The target is ribosomal protein L22e from Opisthokonta, shown here as a stretch that may be one domain of it: MEKTEENLRTYTVNFASQVKDGLITPEDVISYLQSKMKVKNCLKIAAREISFKDNASAIDIVSKEGNIKKRNMKLYLKRYLRTKSLSNFIKVSGDNKDGFSFVYINAVDDAEE
The binder is a minibinder of 79 residues, and its starting sequence is: SAELLNRFLDLLERSPRNRTRLRTILRRNGFRVKAGDPDDDRAMQIFFRSYLRYFRSGGSAAAPYSREQFSAVLDELAQ

Co-folded model of the target and the binder:
Amino acid sequence: MEKTEENLRTYTVNFASQVKDGLITPEDVISYLQSKMKVKNCLKIAAREISFKDNASAIDIVSKEGNIKKRNMKLYLKRYLRTKSLSNFIKVSGDNKDGFSFVYINAVDDAEE
Amino acid sequence: SAELLNRFLDLLERSPRNRTRLRTILRRNGFRVKAGDPDDDRAMQIFFRSYLRYFRSGGSAAAPYSREQFSAVLDELAQ
Repeated sequence: MEKTEENLRTYTVNFASQVKDGLITPEDVISYLQSKMKVKNCLKIAAREISFKDNASAIDIVSKEGNIKKRNMKLYLKRYLRTKSLSNFIKVSGDNKDGFSFVYINAVDDAEE
Repeated sequence: SAELLNRFLDLLERSPRNRTRLRTILRRNGFRVKAGDPDDDRAMQIFFRSYLRYFRSGGSAAAPYSREQFSAVLDELAQ
């Protein structure tokens, strides 16, 4: 058996709350990542080797294992929020696997006032 | 939509002093902001979270703050 796509890694980024609130769209996140993400320090290689899936309230980012380290994926997402002036209000939360979520900072405090 | 919230974000980016003015402007427009709380980040969170609660409620009359109060804050920040 010939394996051509062995060891793919998928990052999932969930921002359902922000889509519902009208602050973020999957299309905008994907466009940003396509303009910034590199593989082997090359945008053209990244364009060939990274796939994006629009799941309406989330996206999947698919590439070969090793092309994108989880730490670097988190940095790309933090930079995205900064370009939207949202970094003071939304943080990137990573799980123990390959999932990320955009989470509102201090979401509980207004309920106590 | 988040039109008022996007305007808020733009006003904060446009002038660094808007962050320091926000607490006083909130209080002038009926927002509950603790006296003696100097935290500019807290003021930004109060506006942001209060507007999201208002927006998610569909602008309910039971919400703590009205659309007019949010607009008034933004109008003062723009001055």
Every structure and every binding effect described here is computed; none of it has been measured.

The first step changes one residue in helix 1 of the binder, and the starting design serves as the template, meaning the best design so far. Does Glu13Arg improve complementarity at the interface with the target?

Prediction: No, binding is about unchanged, and the template stays as it is. In the template, the binder's Glu13 forms a salt bridge with the target's Arg82 and also hydrogen-bonds to and packs against the target's Ser85. Arg13 keeps only a marginal contact with Ser85. The binder's Arg49 also loses its packing and salt bridge with the target's Asp110. An arginine cannot pair with Arg82, since both are positive, so the level result suggests that the Glu13 bridge adds little to predicted affinity.

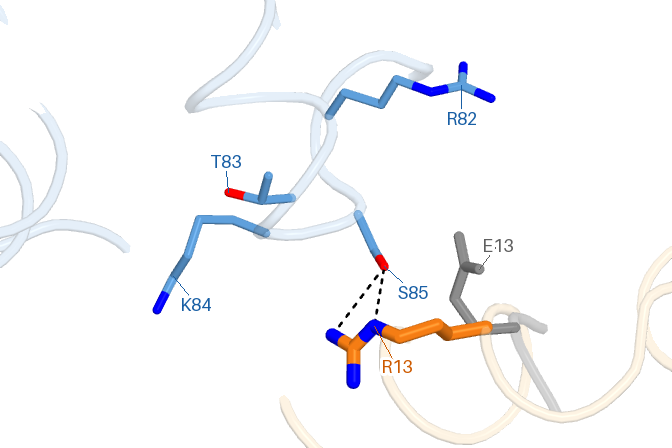
Glu13Arg in close-up, with the old side chain in gray, the new one in orange and target residues Arg82, Thr83, Lys84 and Ser85 in blue. Each close-up shows one of several predicted models, with close polar atoms joined by dashes; some don't hold up in repeat predictions, and the text doesn't count them.

The next step combines three mutations: Glu13Arg in helix 1, and Lys34Arg and Ala63Leu in two loops. Is the Glu13Arg, Lys34Arg, Ala63Leu variant a poorer binder of the target than the template?

Prediction: Yes, a far poorer binder, so none of the three is kept. The model finds no placement of this variant that can be trusted, which leaves no new contacts to read. In the template, Glu13 bridges to the target's Arg82, while Lys34 and Ala63 have no lasting contact with the target. Glu13Arg alone is predicted to be nearly neutral, so the loss probably involves Lys34Arg, Ala63Leu or the combination. The contacts don't say which.

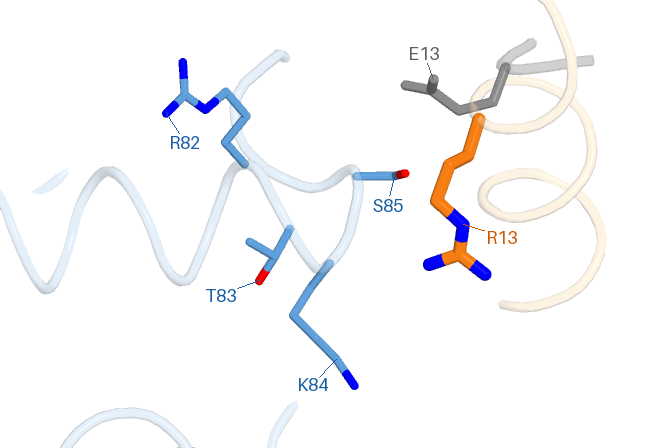
Glu13Arg from the triple variant, shown with target residues Arg82, Thr83, Lys84 and Ser85.

Now to helix 3, where the binder's Met44 lies against the target's Phe89. Which direction does the affinity for the target move with Met44Gln?

Prediction: Nowhere, or nearly so; the template stays. Gln44 still packs against Phe89, though Arg49 of the binder loses its packing against the target's Asp110. Glutamine is more polar than methionine but similar in length, which may be why the contact with Phe89 survives.

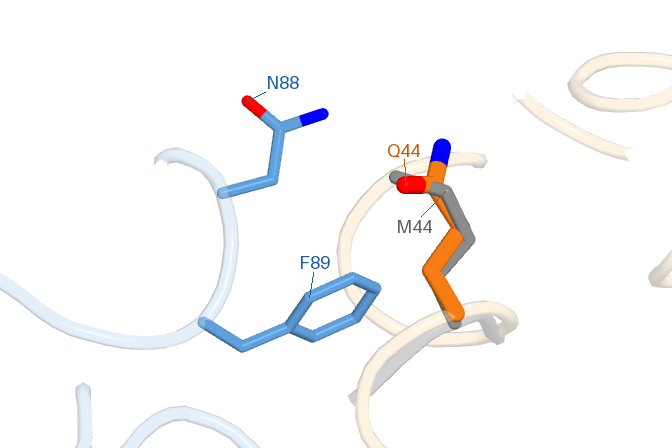
Met44Gln beside target residues Asn88 and Phe89.

Three mutations now fall close together in helix 3: Phe48Arg, Arg49Tyr and Arg53Lys. Hypothetically, would they make this binder worse at binding the target or better?

Prediction: Much worse, and the template is retained. In the template, Phe48 packs against the target's Phe89 and Tyr104. Arg49 packs against Asn106 and Asp110 and forms a salt bridge with Asp110, and Arg53 only brushes Asp110. The variant has no reliable predicted pose. Phe48Arg puts a charge where an aromatic ring met two aromatic residues, and Arg49Tyr removes a charge that paired with an acid. Either is a plausible cause, but the step doesn't separate them.

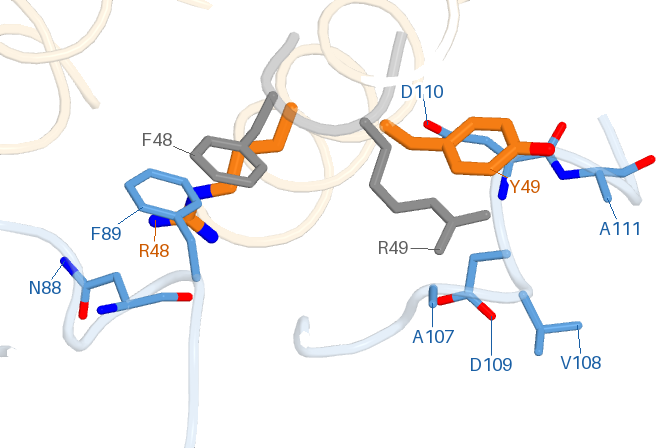
Phe48Arg and Arg49Tyr, laid onto the earlier design's pose, with target residues Asn88, Phe89, Ala107, Val108, Asp109, Asp110 and Ala111.

Back in helix 1, position 13 is tried again, this time with a neutral side chain. In the computational model, does Glu13Gln tighten or loosen the complex with the target?

Prediction: Neither; the modelled complex holds about as well as before, and the template stands. Gln13 keeps the hydrogen bond to the target's Ser85 but loses the salt bridge with Arg82, as expected for a side chain without charge. Arg49 again loses its packing against Asp110. Together with Glu13Arg, this suggests that the charge at position 13 matters little to the prediction.

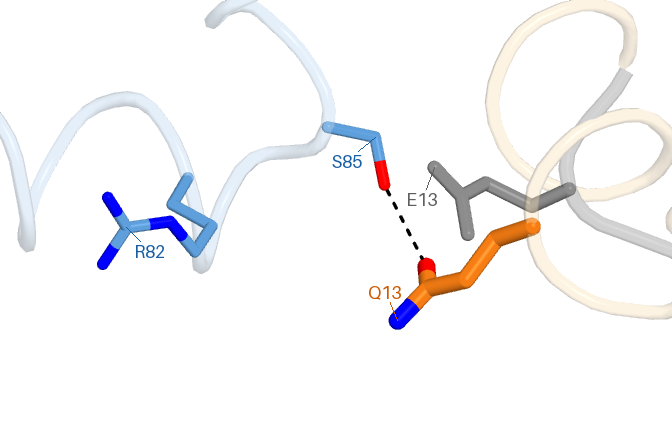
Glu13Gln with target residues Arg82 and Ser85.

The next mutation is a single change in helix 3, from an aromatic residue to a smaller aliphatic one. Is the Phe48Leu variant worth pursuing for binding?

Prediction: No, it binds far worse, and Phe48 stays in the template. Phe48 packs against the target's Phe89 and Tyr104, and with leucine there the model no longer gives a dependable pose. Leucine is still hydrophobic, so greasiness alone doesn't seem to be enough. The likely loss is the size and aromatic character of the ring.

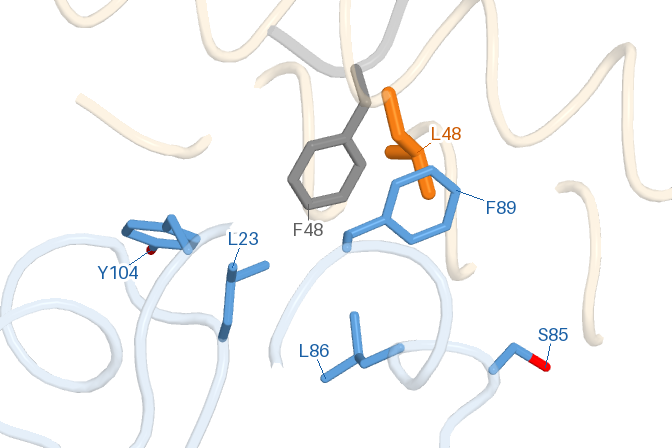
Phe48Leu with target residues Leu23, Ser85, Leu86, Phe89 and Tyr104.

Helix 1 also carries Leu12, at the margin of the contact area. Does Leu12Trp improve complementarity at the interface with the target?

Prediction: No, binding worsens, and the template is unchanged. Leu12 has only a slight contact with the target's Phe89, and Trp12 trades it for an equally slight one with Asn88. Elsewhere, the binder's Met44 gains packing against Asn88 and Phe48 gains packing against Leu23, yet the variant still ranks lower. Perhaps the bulk of tryptophan costs more at this edge than those contacts return.

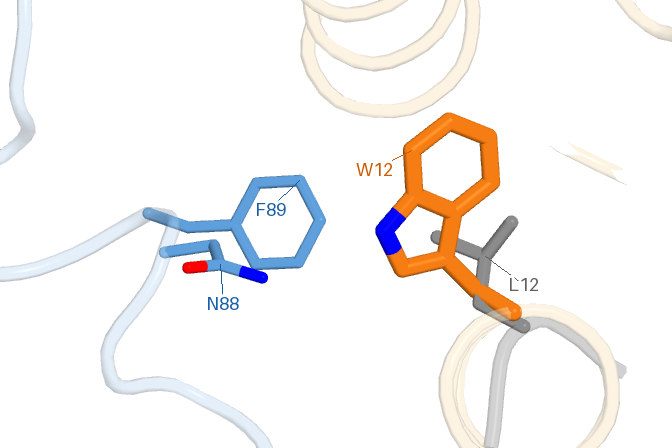
Leu12Trp with target residues Asn88 and Phe89.

Another step makes three mutations at once: Leu5Tyr and Glu13His in helix 1, and Gln45Ile in helix 3. Is this variant a poorer binder of the target than the template?

Prediction: Yes, a much poorer one, and all three are dropped. In the template, Leu5 packs against the target's Leu23, Glu13 contacts Arg82 and Ser85, and the side chain of Gln45 hydrogen-bonds to the backbone of Asn88. No trustworthy pose emerges for the variant. An isoleucine side chain cannot make a hydrogen bond, so Gln45Ile is one possible culprit, but the three are never separated here.

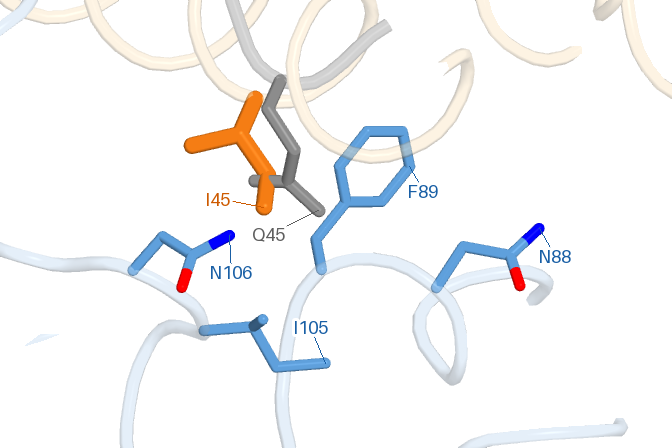
Gln45Ile with target residues Asn88, Phe89, Ile105 and Asn106.

Position 48 in helix 3 returns, now with a long, flexible, hydrophobic side chain. Which direction does the affinity for the target move with Phe48Met?

Prediction: Sharply downward, so the template keeps Phe48. Once more the model loses a reliable pose, and the packing against the target's Phe89 and Tyr104 can't be assumed to survive. Methionine is hydrophobic but has no ring. Like Phe48Leu, this suggests that the site calls for an aromatic side chain.

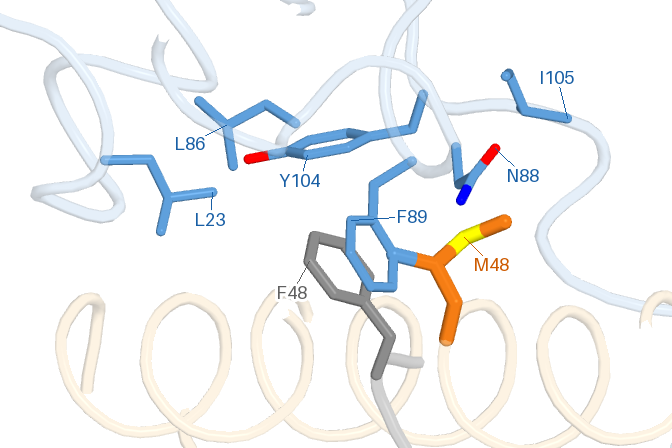
Phe48Met with target residues Leu23, Leu86, Asn88, Phe89, Tyr104 and Ile105.

Still in helix 3, the next mutation affects a residue with no lasting contact with the target. Hypothetically, would Arg42Gln make this binder worse at binding the target or better?

Prediction: Better, and Gln42 is carried forward into a new template. Neither Arg42 nor Gln42 holds a steady contact. Gln45 of the binder gains packing against the target's Phe89, while Phe8 loses its packing there and Arg49 loses both its packing and its salt bridge with Asp110. More is lost than gained on that count, so the contacts don't explain the improvement.

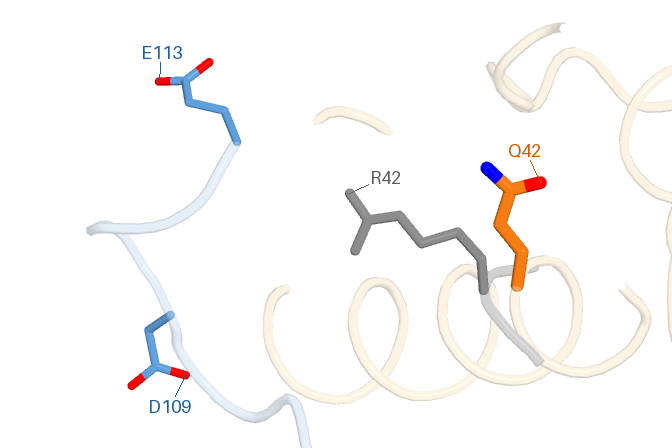
Arg42Gln with target residues Asp109 and Glu113.

From this new template, another position in helix 3 without lasting target contact is changed. In the computational model, does Ser50Asn tighten or loosen the complex with the target?

Prediction: Neither, to any clear degree, and Ser50 stays. Asn50 makes no steady contact either. The one reported change is at the binder's Arg53, whose side chain gains a hydrogen bond to the backbone of the target's Ala111. That extra bond brings no clear predicted benefit, which fits a mutation at a position away from the target.

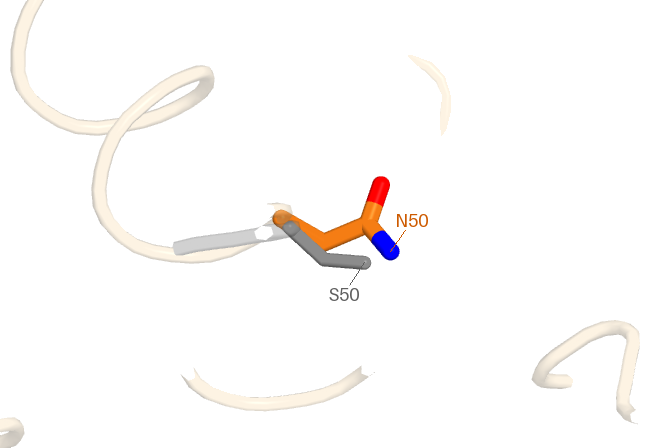
Ser50Asn, with no target residue close enough to be drawn.

In helix 1, Leu9 is exchanged for a larger, aromatic residue. Is the Leu9Phe variant worth pursuing for binding?

Prediction: Not for binding; it is about unchanged, and the template keeps Leu9. Leu9 packs against the target's Leu86 and Phe89, and Phe9 keeps both contacts and adds Ser85. At the same time, the binder's Leu5 loses its packing against Leu23. A larger hydrophobic side chain seems to be tolerated here, with the local gain perhaps offset by the loss nearby.

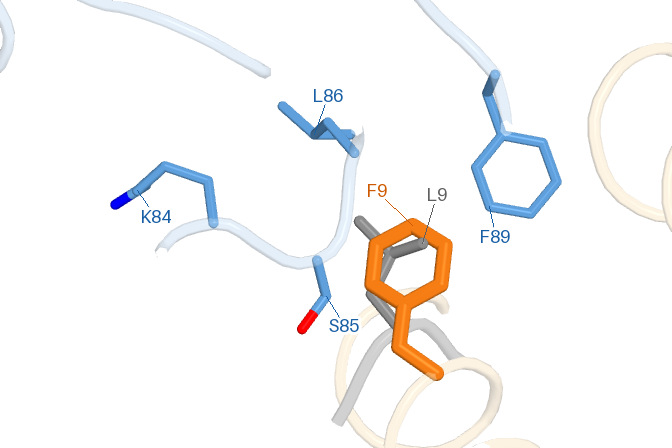
Leu9Phe with target residues Lys84, Ser85, Leu86 and Phe89.

The next step joins Glu13Arg in helix 1 with Gln45Arg and Arg49Asn in helix 3. Does this trio improve complementarity at the interface with the target?

Prediction: No, binding is roughly unchanged, and the template stays. Glu13 gives up its salt bridge with the target's Arg82, and Arg13 hydrogen-bonds to Ser85 instead. Arg45 keeps the hydrogen bond to the backbone of Asn88 and the packing against Phe89, and adds Ile105. Arg49 gives up packing against Asn106 and a salt bridge with Glu112, while Asn49 hydrogen-bonds to the backbone of Ile105. Phe8 regains Phe89, and Leu9 loses Leu86. The exchanges may roughly balance, though no single mutation can be judged from them.

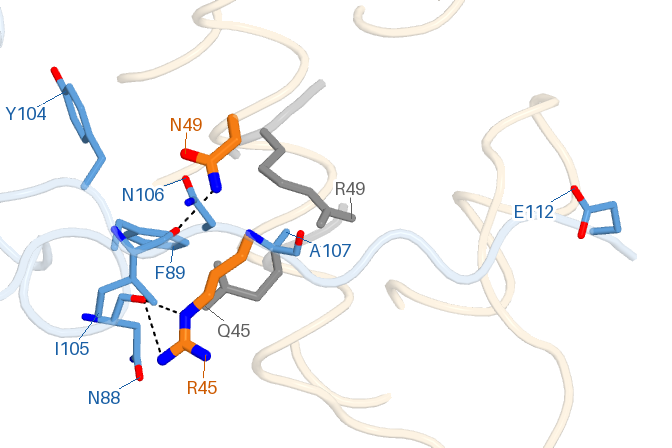
Gln45Arg and Arg49Asn with target residues Asn88, Phe89, Tyr104, Ile105, Asn106, Ala107 and Glu112.

Three hydrophobic residues change next: Ile25Val in helix 2, and Ile46Phe and Phe55Met in helix 3. Is this variant a poorer binder of the target than the template?

Prediction: No, it is a better binder, and all three mutations enter the template. Position 25 has no steady target contact before or after. Ile46 has none either, but Phe46 packs against the target's Glu112. Met55 keeps the packing that Phe55 has against Asp21. The new contact at Phe46 is the visible gain and may help, but the three arrive together, so none can claim the credit.

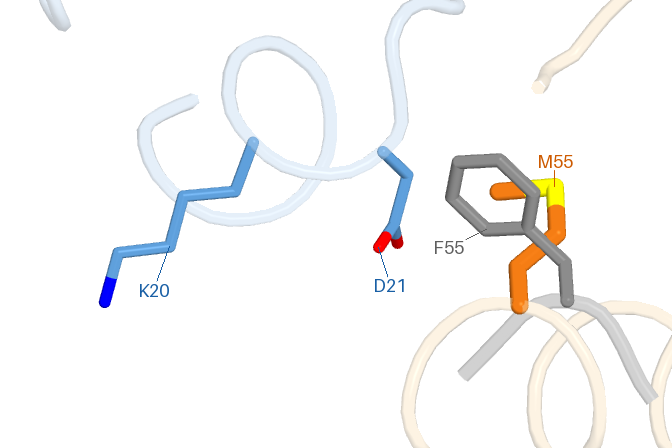
Phe55Met with target residues Lys20 and Asp21.

On helix 1, a polar residue without a lasting target contact gives way to a large aromatic one. Which direction does the affinity for the target move with Asn6Phe?

Prediction: Upward, and Phe6 joins the template. Where Asn6 has no steady partner, Phe6 packs against the target's Leu23, which Leu5 also contacts in the starting design. Swapping a polar side chain for a hydrophobic one beside a leucine is a plausible reason for the gain.

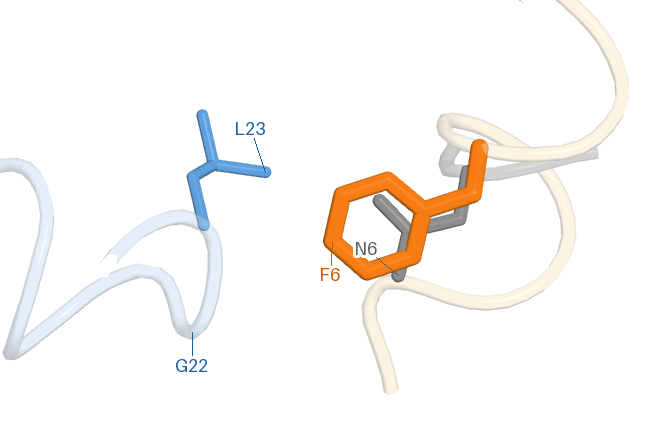
Asn6Phe with target residues Gly22 and Leu23.

A loop residue of the binder now switches from negative to positive. Hypothetically, would Asp37Lys make this binder worse at binding the target or better?

Prediction: Neither, as far as the model can tell, and Asp37 stays. Neither side chain has a steady target contact. The binder's Arg27 gains a salt bridge with the target's Glu113, but the predicted affinity doesn't clearly follow. One added charge pair away from the mutation seems to count for little.

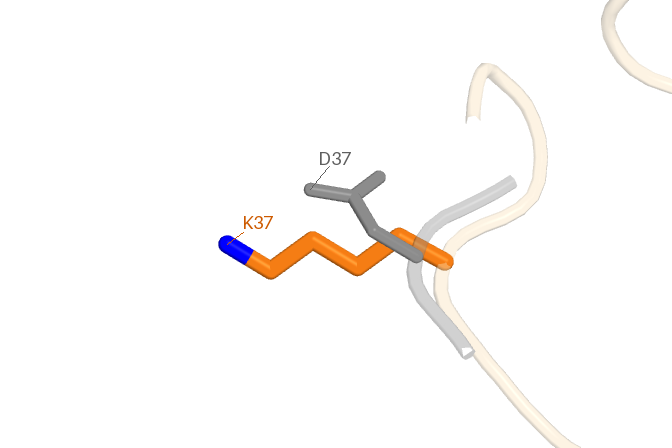
Asp37Lys, with no target residue close enough to be drawn.

Position 49 in helix 3 is now tested alone in the current template. In the computational model, does Arg49Asn tighten or loosen the complex with the target?

Prediction: It loosens the complex severely, and Arg49 is kept. This is surprising, because Arg49 has only slight contacts with the target's Ala107 and Val108 in this template, and the variant has no dependable pose. The same mutation is tolerated earlier beside Glu13Arg and Gln45Arg, in a different template. The contacts don't explain the drop, though the effect seems to depend on the surroundings.

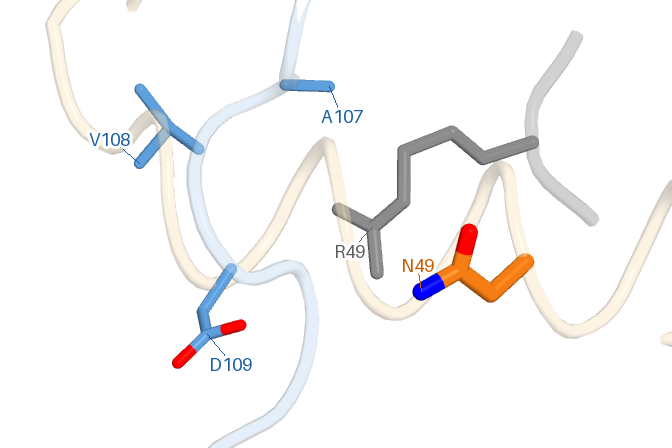
Arg49Asn, laid onto the earlier design's pose, with target residues Ala107, Val108 and Asp109.

The best design overall is therefore the template that carries Arg42Gln, Ile25Val, Ile46Phe, Phe55Met and Asn6Phe. It is predicted to bind far better than the starting design, and the model is confident in its interface. Its sequence is: SAELLFRFLDLLERSPRNRTRLRTVLRRNGFRVKAGDPDDDQAMQFFFRSYLRYMRSGGSAAAPYSREQFSAVLDELAQ

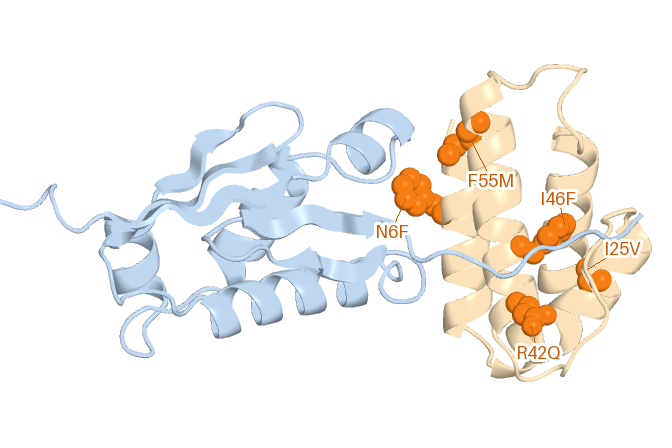
The whole final complex, with the target in pale blue, the binder in pale orange and the side chains that differ from the start as orange spheres.

What, then, does this target want from a binder? The predictions favor a hydrophobic core around the target's Phe89, met by Leu9, Met44, Gln45 and Phe48 of the binder. Position 48 is the most demanding: leucine and methionine each fail there alone, and arginine fails in company, so phenylalanine is the side chain to keep. Position 9 accepts leucine or phenylalanine, and position 44 accepts methionine or glutamine.

At the target's Leu23, the predictions favor hydrophobic side chains, with Leu5 and Phe6 both packing there in the final design. Near Asp21, Leu52 supplies packing and Arg56 a salt bridge, though neither is tested by mutation. Position 45 appears to suit a side chain that can hydrogen-bond to the backbone of Asn88. Glutamine does this, and so does arginine in a neutral trio, while isoleucine appears only in a trio that fails.

Charge calls for more caution. Glu13 pairs with Arg82, but glutamine or arginine in its place costs little. Arg49 is best kept in the final setting, even though its contacts don't show why. Tryptophan at position 12 is best avoided, and Lys34Arg and Ala63Leu remain doubtful because they are tried only together. Finally, Arg42Gln is a reminder that a residue without steady target contact can still shift a prediction.